A helical minibinder against a bacterial biotin carboxyl carrier protein

The surface that the binder covered was a stretch of beta strands and adjoining loops, where prolines, methionines and other nonpolar side chains lay among charged ones. It belonged to the target, the biotin carboxyl carrier protein subunit of a bacterial acetyl-CoA carboxylase.

The target sequence: MSIEIESPMPGTVQEIFVTVGDRLDADEQIIVLEAMKMEHSIFTPAEGVVTDVLVEEDQKVEARQVLVLLESPE

The starting binder, 75 residues long: SNEEIFLQALFNVIGEFYQQLEEMYENGEISKDDMFEKADELKDALVEVVKDDPEMLEDILAHFDSLFEAIEELP

Here is the predicted structure of the unmutated complex.
């Protein structure tokens, strides 16, 4: 089952903590987003294996833009 | 569902944001007024993201109501 991790708001990708093939548990940190002059950590709400990382550090993103794809084990 | 996953991700962002503000407050770096102001800015930003989804908007507004109560209760 494919899961899309979307940006919660417009911002700039400051740091990416995951790469394709990583197995994540729920509530693991994926990305730090800079918005409104603060850093916002983005966590995965579900477990899964990272199948794609669709953004780069310093990239500007829009709200609901897909950042990372996961494949859920079930 | 993808909607549930996105909403949970929003709650996690809000929770982590509050933890950052609470830490700054405990360190004397910001006031309660600063916390309210920053929380209101985040609320406005997220409301714009979810404004066309009435159920998600209601959930986000209720979550911020609880967050504002938590700030008010700080010493």
């Amino acid at each position: 089952m494919s899961i899309e991790i979307e940006s919660p708001m417009p911002g700039t990708v400051q740091e990416i903590f995951v790469t394709v093939g990583d197995r994540l548990d729920a509530d693991e940190q994926i990305i730090v987003l800079e918005a409104m002059k603060m850093e916002h950590s983005i966590f995965t709400p579900a477990e899964g294996v990272v199948t794609d990382v669709l953004v780069e550090e310093d990239q500007k993103v829009e709200a609901r833009q897909v950042l990372v794809l996961l494949e859920s084990p079930e | 569902s993808n909607e549930e996953i996105f909403l949970q991700a929003l709650f996690n962002v809000i929770g982590e944001f509050y933890q950052q503000l609470e830490e700054m407050y405990e360190n004397g770096e910001i006031s309660k007024d600063d916390m309210f102001e920053k929380a209101d800015e985040l609320k406005d930003a997220l409301v714009e993201v979810v404004k066309d989804d009435p159920e998600m908007l209601e959930d986000i507004l209720a979550h911020f109501d609880s967050l504002f109560e938590a700030i008010e209760e700080l010493p």

All structures and changes in binding here were computed predictions, and none was measured.

The binder's first helix lay across the target's strands and its loop residues Pro8 and Pro45, while the second reached the target's Met9, Met36, Ala63 and Arg64. Each candidate was made from the best design so far, the working design, and compared with it.

It was through L21K that the binder was first modified, and its predicted affinity held steady. Leu21, on the first helix, had only grazed the target's Met38, and lysine rested against that methionine. Its long hydrocarbon stem could plausibly stand in for leucine, but it brought no advantage, so the starting design stayed.

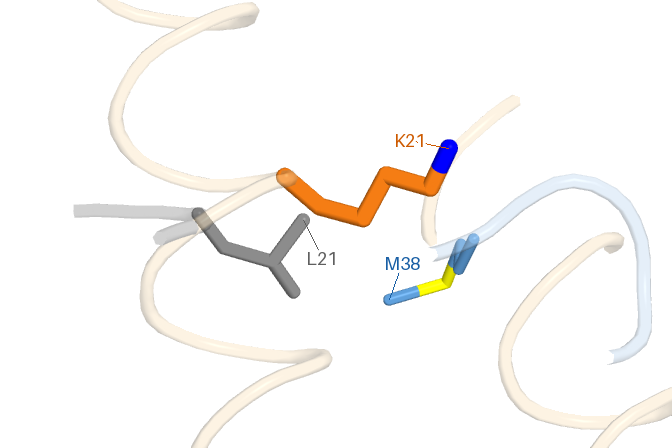
L21K is shown beside the target's Met38, with the old side chain in gray, the new one in orange and the target residue in blue. These views use one predicted model apiece and draw its polar contacts as dashes; a bond that most other predictions lack is treated as absent in the text.

When the binder was edited by F6L, it was predicted to bind far less strongly. Phe6, on the first helix, had lain against the target's Glu6, Pro8 and Arg64, and with leucine the binder could not be placed reliably. An aromatic ring offers proline and arginine a broad, flat face, which leucine probably could not replace.

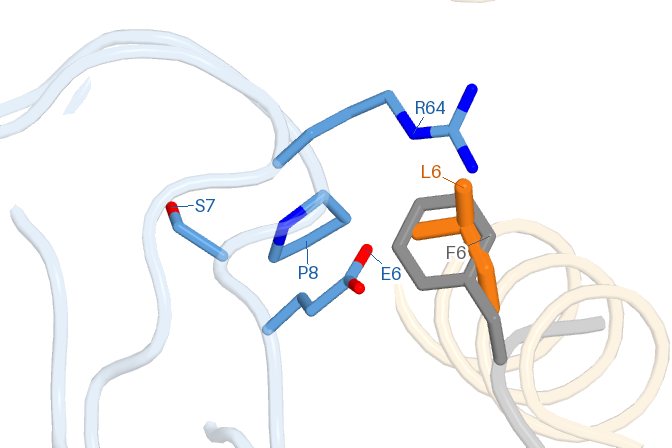
F6L is shown with the target's Glu6, Ser7, Pro8 and Arg64.

Put simply, A9I made the modelled binder stick far more tightly. Ala9, on the first helix, had made no consistent contact, whereas isoleucine reached the target's Ile5 and Pro45. Elsewhere, the binder's Asn2 settled against the target's Glu4, and its Glu16 left the target's Ser41. The likely source of the gain was a nonpolar space that alanine had been too small to fill. This candidate became the working design.

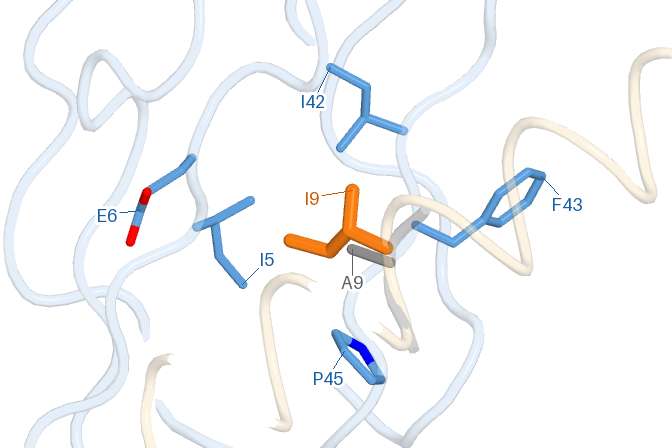
A9I is shown with the target's Ile5, Glu6, Ile42, Phe43 and Pro45.

As a variant of that new working design, I9L was predicted to be about equally effective. Leucine exchanged the target's Ile5 and Pro45 for its Pro8 and Ile42. The binder's Asn12 gained a hydrogen bond to the target's Asp27, while Asn2 lost its packing against the target's Glu4. One set of nonpolar partners apparently served as well as the other, and Ile9 was kept.

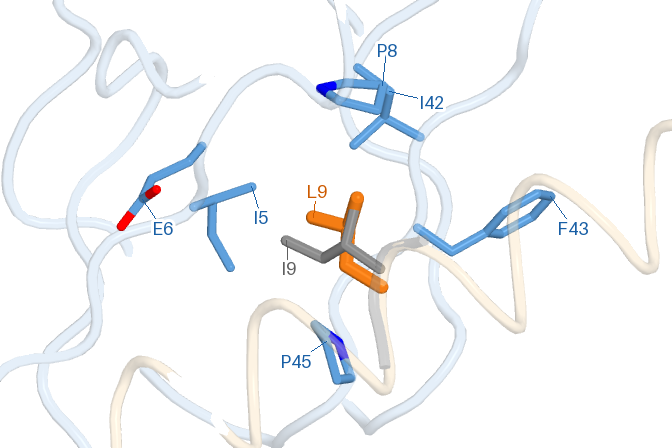
I9L is shown among target residues including Ile5, Pro8, Ile42 and Pro45.

The binder was next modified through F17M, and its computed affinity stayed about level. Phe17, on the first helix, had touched the target's Met38 and His40. Methionine kept only Met38, while the binder's Ile9 picked up the target's Pro8. A flexible nonpolar chain seemed sufficient here, although it gave no reason to replace the ring.

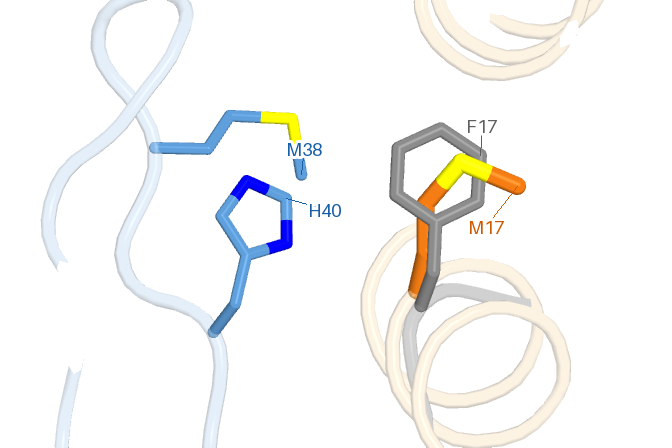
F17M is shown with the target's Met38 and His40.

Edited by L46R, the binder was expected to bind far less strongly. In the working design, Leu46 of the second helix sat against the target's Pro8, and arginine met its Met9 instead. The binder's Leu42 lost that methionine, and its Ala45 lost the target's Met36. On the first helix, Ile9 gained the target's Pro8 and Glu16 formed a hydrogen bond to the target's backbone at Ser41, but these did not compensate. A long, charged side chain had probably disturbed the second helix's nonpolar packing.

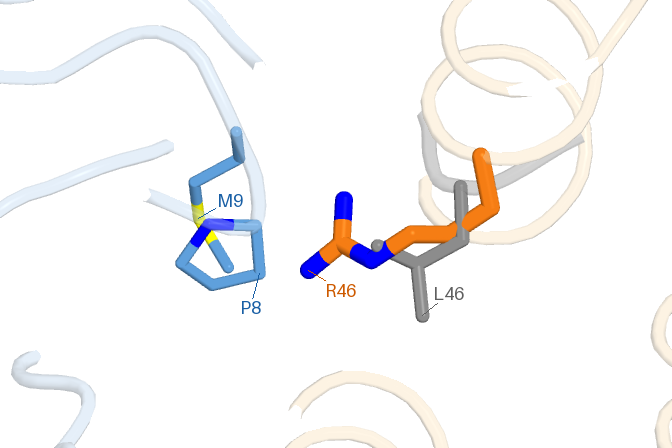
L46R is shown with the target's Pro8 and Met9.

In short, L10P made the binder's predicted grip far weaker. Leu10 had rested on the target's Pro8, and the proline variant had no dependable position on the target. Proline lacks the backbone amide hydrogen that a helix needs, so it may have distorted the first helix as well as removing the leucine contact.

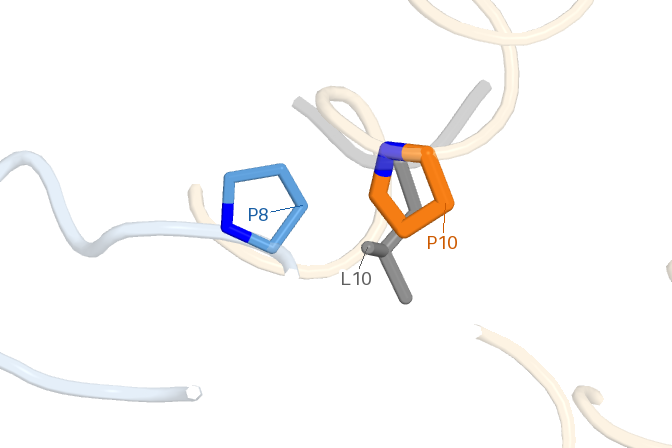
L10P is shown with the target's Pro8.

As a variant of the working design, E16Q was an equally effective binder in the prediction. Glu16, on the first helix, had leaned on the target's Phe43. Glutamine did so too, and also touched the target's Ser41 and formed a hydrogen bond to its backbone. Such a bond may merely replace one to water, which could explain the lack of gain. Glu16 stayed.

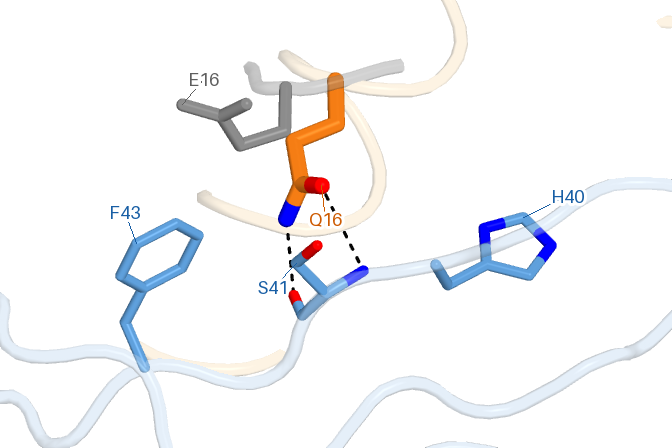
E16Q is shown with the target's His40, Ser41 and Phe43.

With I9V as the substitution, predicted affinity held steady. Valine, one carbon smaller than isoleucine, kept the target's Pro45 but no longer reached its Ile5. That contact therefore seemed dispensable as long as a branched nonpolar side chain occupied the site. The working design retained isoleucine.

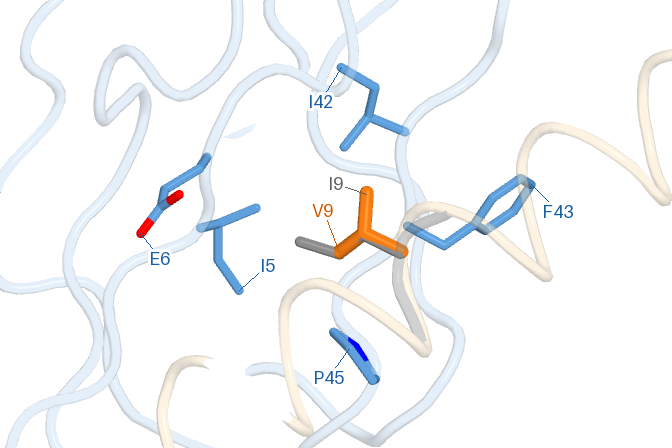
I9V is shown among target residues including Ile5, Ile42 and Pro45.

When the binder was edited by I9R, it was computed to bind far less strongly. Arginine touched the target's Pro8 in place of its Ile5 and Pro45. The binder's Leu46 gained the target's Met9, but the start of the first helix lost ground: Asn2 gave up its packing and backbone hydrogen bond with the target's Glu4, and the binder's Ile5 left the target's Ile3. Arginine was probably too long and too polar for the space.

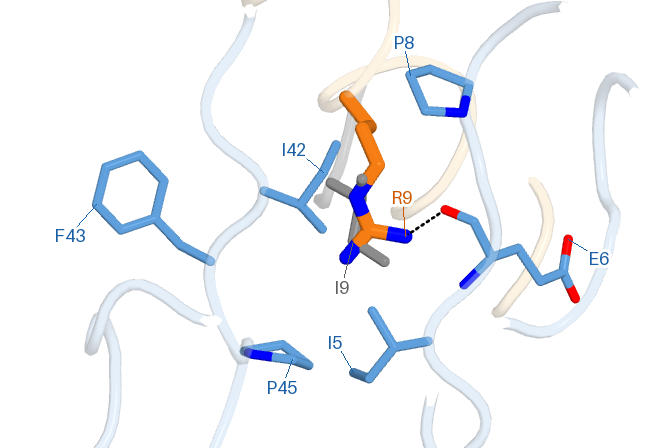
I9R is shown among target residues including Ile5, Pro8 and Pro45.

Put simply, L10F made the modelled binder stick far less tightly. Phenylalanine still met the target's Pro8, as leucine had, but the binder's Val13, a turn along the helix, lost that proline. New contacts from the binder's Ile9 and Leu46 to the target's Pro8 and Met9, respectively, did not rescue it. The larger ring may have changed how the proline sat among the binder's side chains.

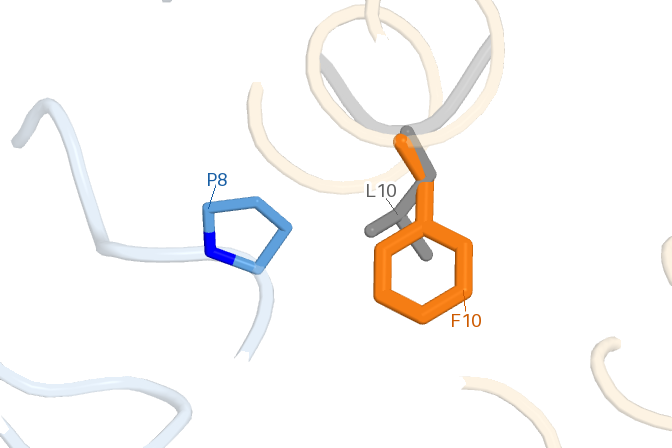
L10F is shown with the target's Pro8.

Set against the working design, E41M was predicted to bind about as well. Glu41, on the second helix, had lain beside the target's Met36, and methionine made the same contact. Removing the charge seemed to matter little, perhaps because glutamate's stem already supplied enough nonpolar surface. The substitution was not kept.

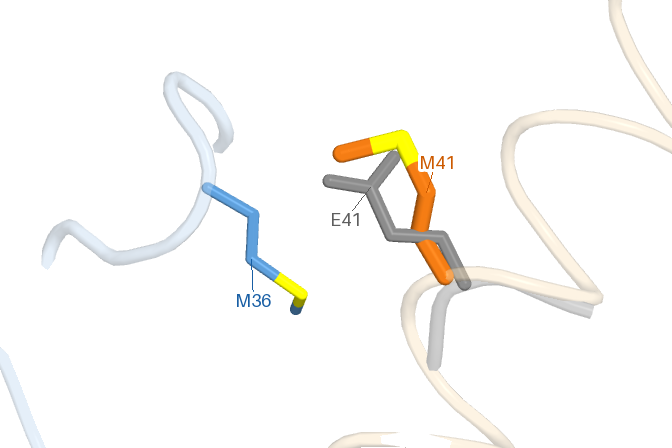
E41M is shown with the target's Met36.

The binder was then modified through E41L, and its predicted affinity was essentially unchanged. Leucine only brushed the target's Met36, where glutamate had packed against it. That suggested the contact contributed little, and Glu41 remained.

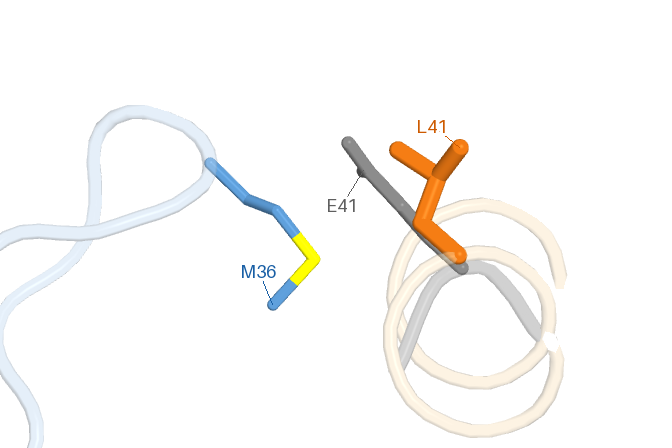
E41L is shown with the target's Met36.

Edited by I9F, the binder was expected to bind far less strongly. The ring traded the target's Ile5 and Pro45 for its Pro8 and Ile42, just as leucine had done without harm. This time, however, the binder's Asn2 lost its hydrogen bond to the target's Glu4 as well as its packing, and the binder's Ile5 lost the target's Ile3. The bulkier side chain may have propped the start of the helix away from the target.

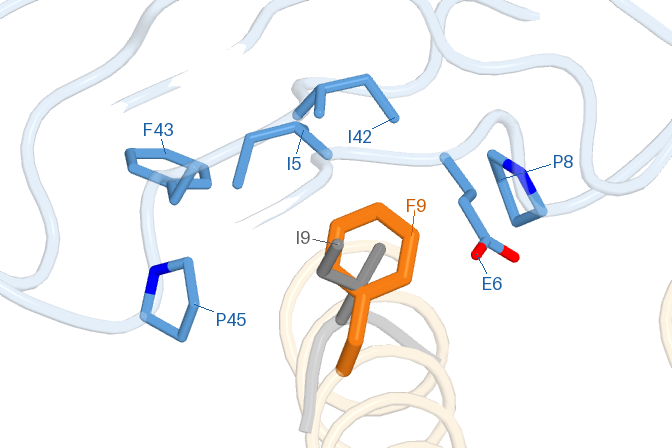
I9F is shown among target residues including Ile5, Pro8, Ile42 and Pro45.

In plain terms, E3I left the modelled binder sticking much as before. Glu3, early in the first helix, had formed a salt bridge with the target's Arg64, while isoleucine found no lasting partner. The binder's Leu21 gained the target's Met38, and its Asn2 stopped packing against the target's Glu4. The salt bridge appeared to be worth little, as is common where water competes for the charges. The working design was unchanged.

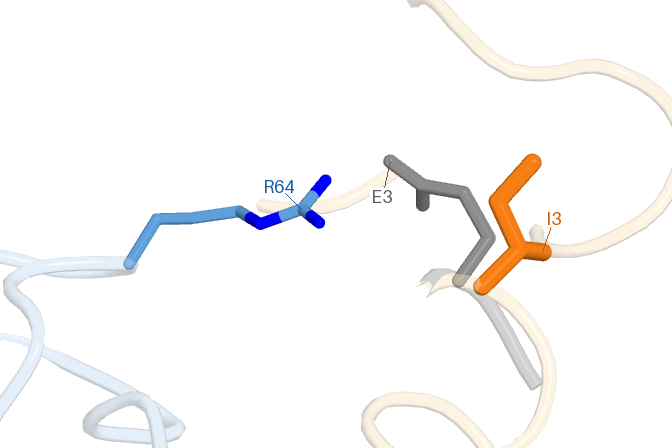
E3I is shown with the target's Arg64.

As a variant of the working design, A45I was predicted to be a stronger binder. Ala45, on the second helix, had already touched the target's Met36, and isoleucine kept that partner. The binder's Phe17 now reached the same methionine, and its Ile9 added the target's Pro8. The larger nonpolar side chain plausibly helped the helices enclose the target's Met36 more snugly. This candidate, carrying Ile9 and Ile45, became the working design.

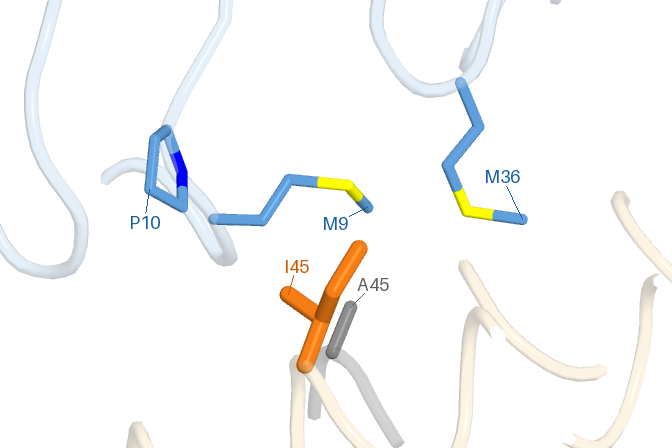
A45I is shown with the target's Met9, Pro10 and Met36.

It was through I9F that this updated binder was modified, and its predicted affinity fell steeply. Isoleucine had touched the target's Ile5, Pro8 and Pro45, whereas phenylalanine met its Pro8 and Ile42. The binder's Asn2 again lost its packing and hydrogen bond with the target's Glu4, and its Gln8 left the target's Pro45. The ring seemed too bulky with either residue at position 45.

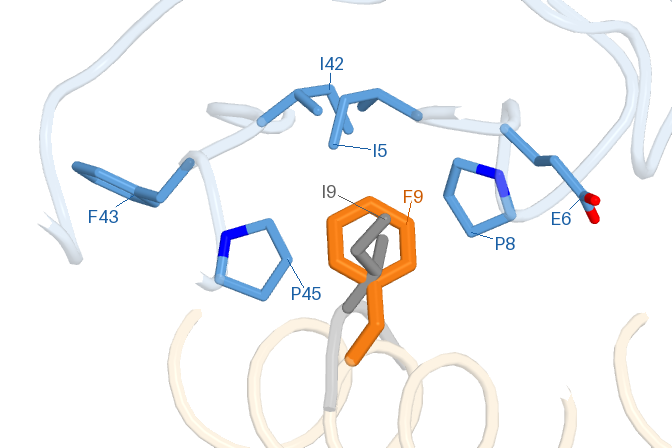
I9F is shown with target residues including Ile5, Pro8, Ile42 and Pro45.

When the binder was edited by E41F, it was predicted to bind far less strongly. Glu41 had rested against the target's Met36, but the variant gave no trustworthy arrangement, so its contacts could not explain the loss. A rigid ring may have crowded a site that accepted methionine and leucine. Those had been tried before Ile45 arrived a helical turn away, however, so that neighbour may also have mattered.

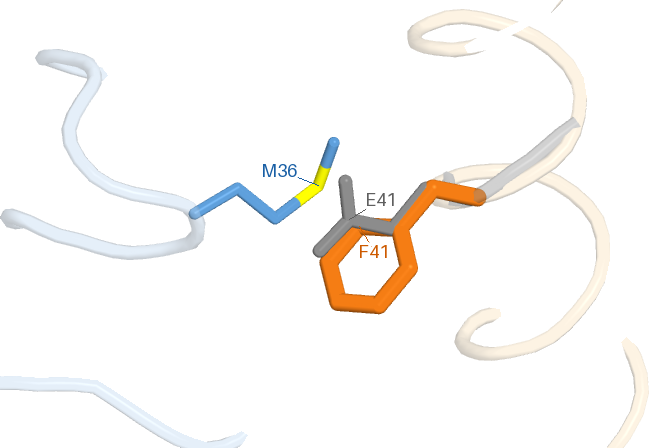
E41F is shown laid onto the earlier design's pose, beside the target's Met36.

The best design overall was A9I+A45I, which had a confidently modelled interface and was predicted to bind far better than the start.

Its sequence: SNEEIFLQILFNVIGEFYQQLEEMYENGEISKDDMFEKADELKDILVEVVKDDPEMLEDILAHFDSLFEAIEELP

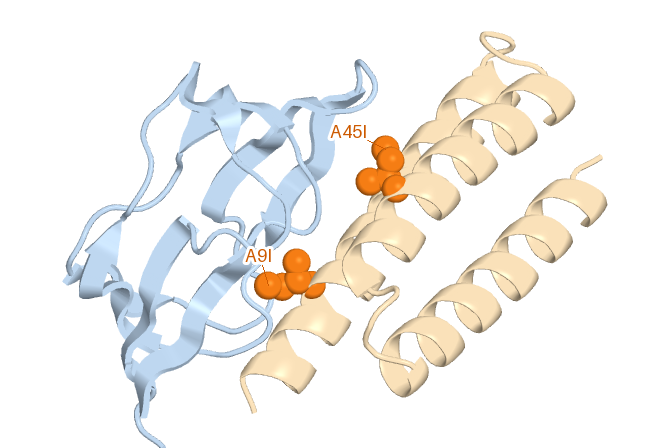
The whole final complex is shown with the target in pale blue, the binder in pale orange and the side chains changed by A9I+A45I as orange spheres.

What the predictions favored against this target was nonpolar packing of the right size. On the binder's first helix, that meant an aromatic ring at position 6 against the target's Glu6, Pro8 and Arg64, and leucine at position 10, which shared the target's Pro8 with Val13. Position 9 needed a medium-sized aliphatic side chain, with isoleucine, leucine and valine serving about equally. On the second helix, the predictions preferred isoleucine to alanine at position 45, against the target's Met36, and leucine to arginine at position 46, near its Pro8 and Met9.

Binder positions 3, 16, 17 and 21 accepted the substitutions tried, and position 41 accepted methionine or leucine. Neither an added hydrogen bond nor a lost salt bridge made much predicted difference. The things to avoid were shrinking Phe6 to leucine or leaving alanine at position 9, placing arginine at positions 9 or 46, putting proline into the first helix at position 10, and introducing phenylalanine at positions 9 or 10 or, at least alongside Ile45, at position 41.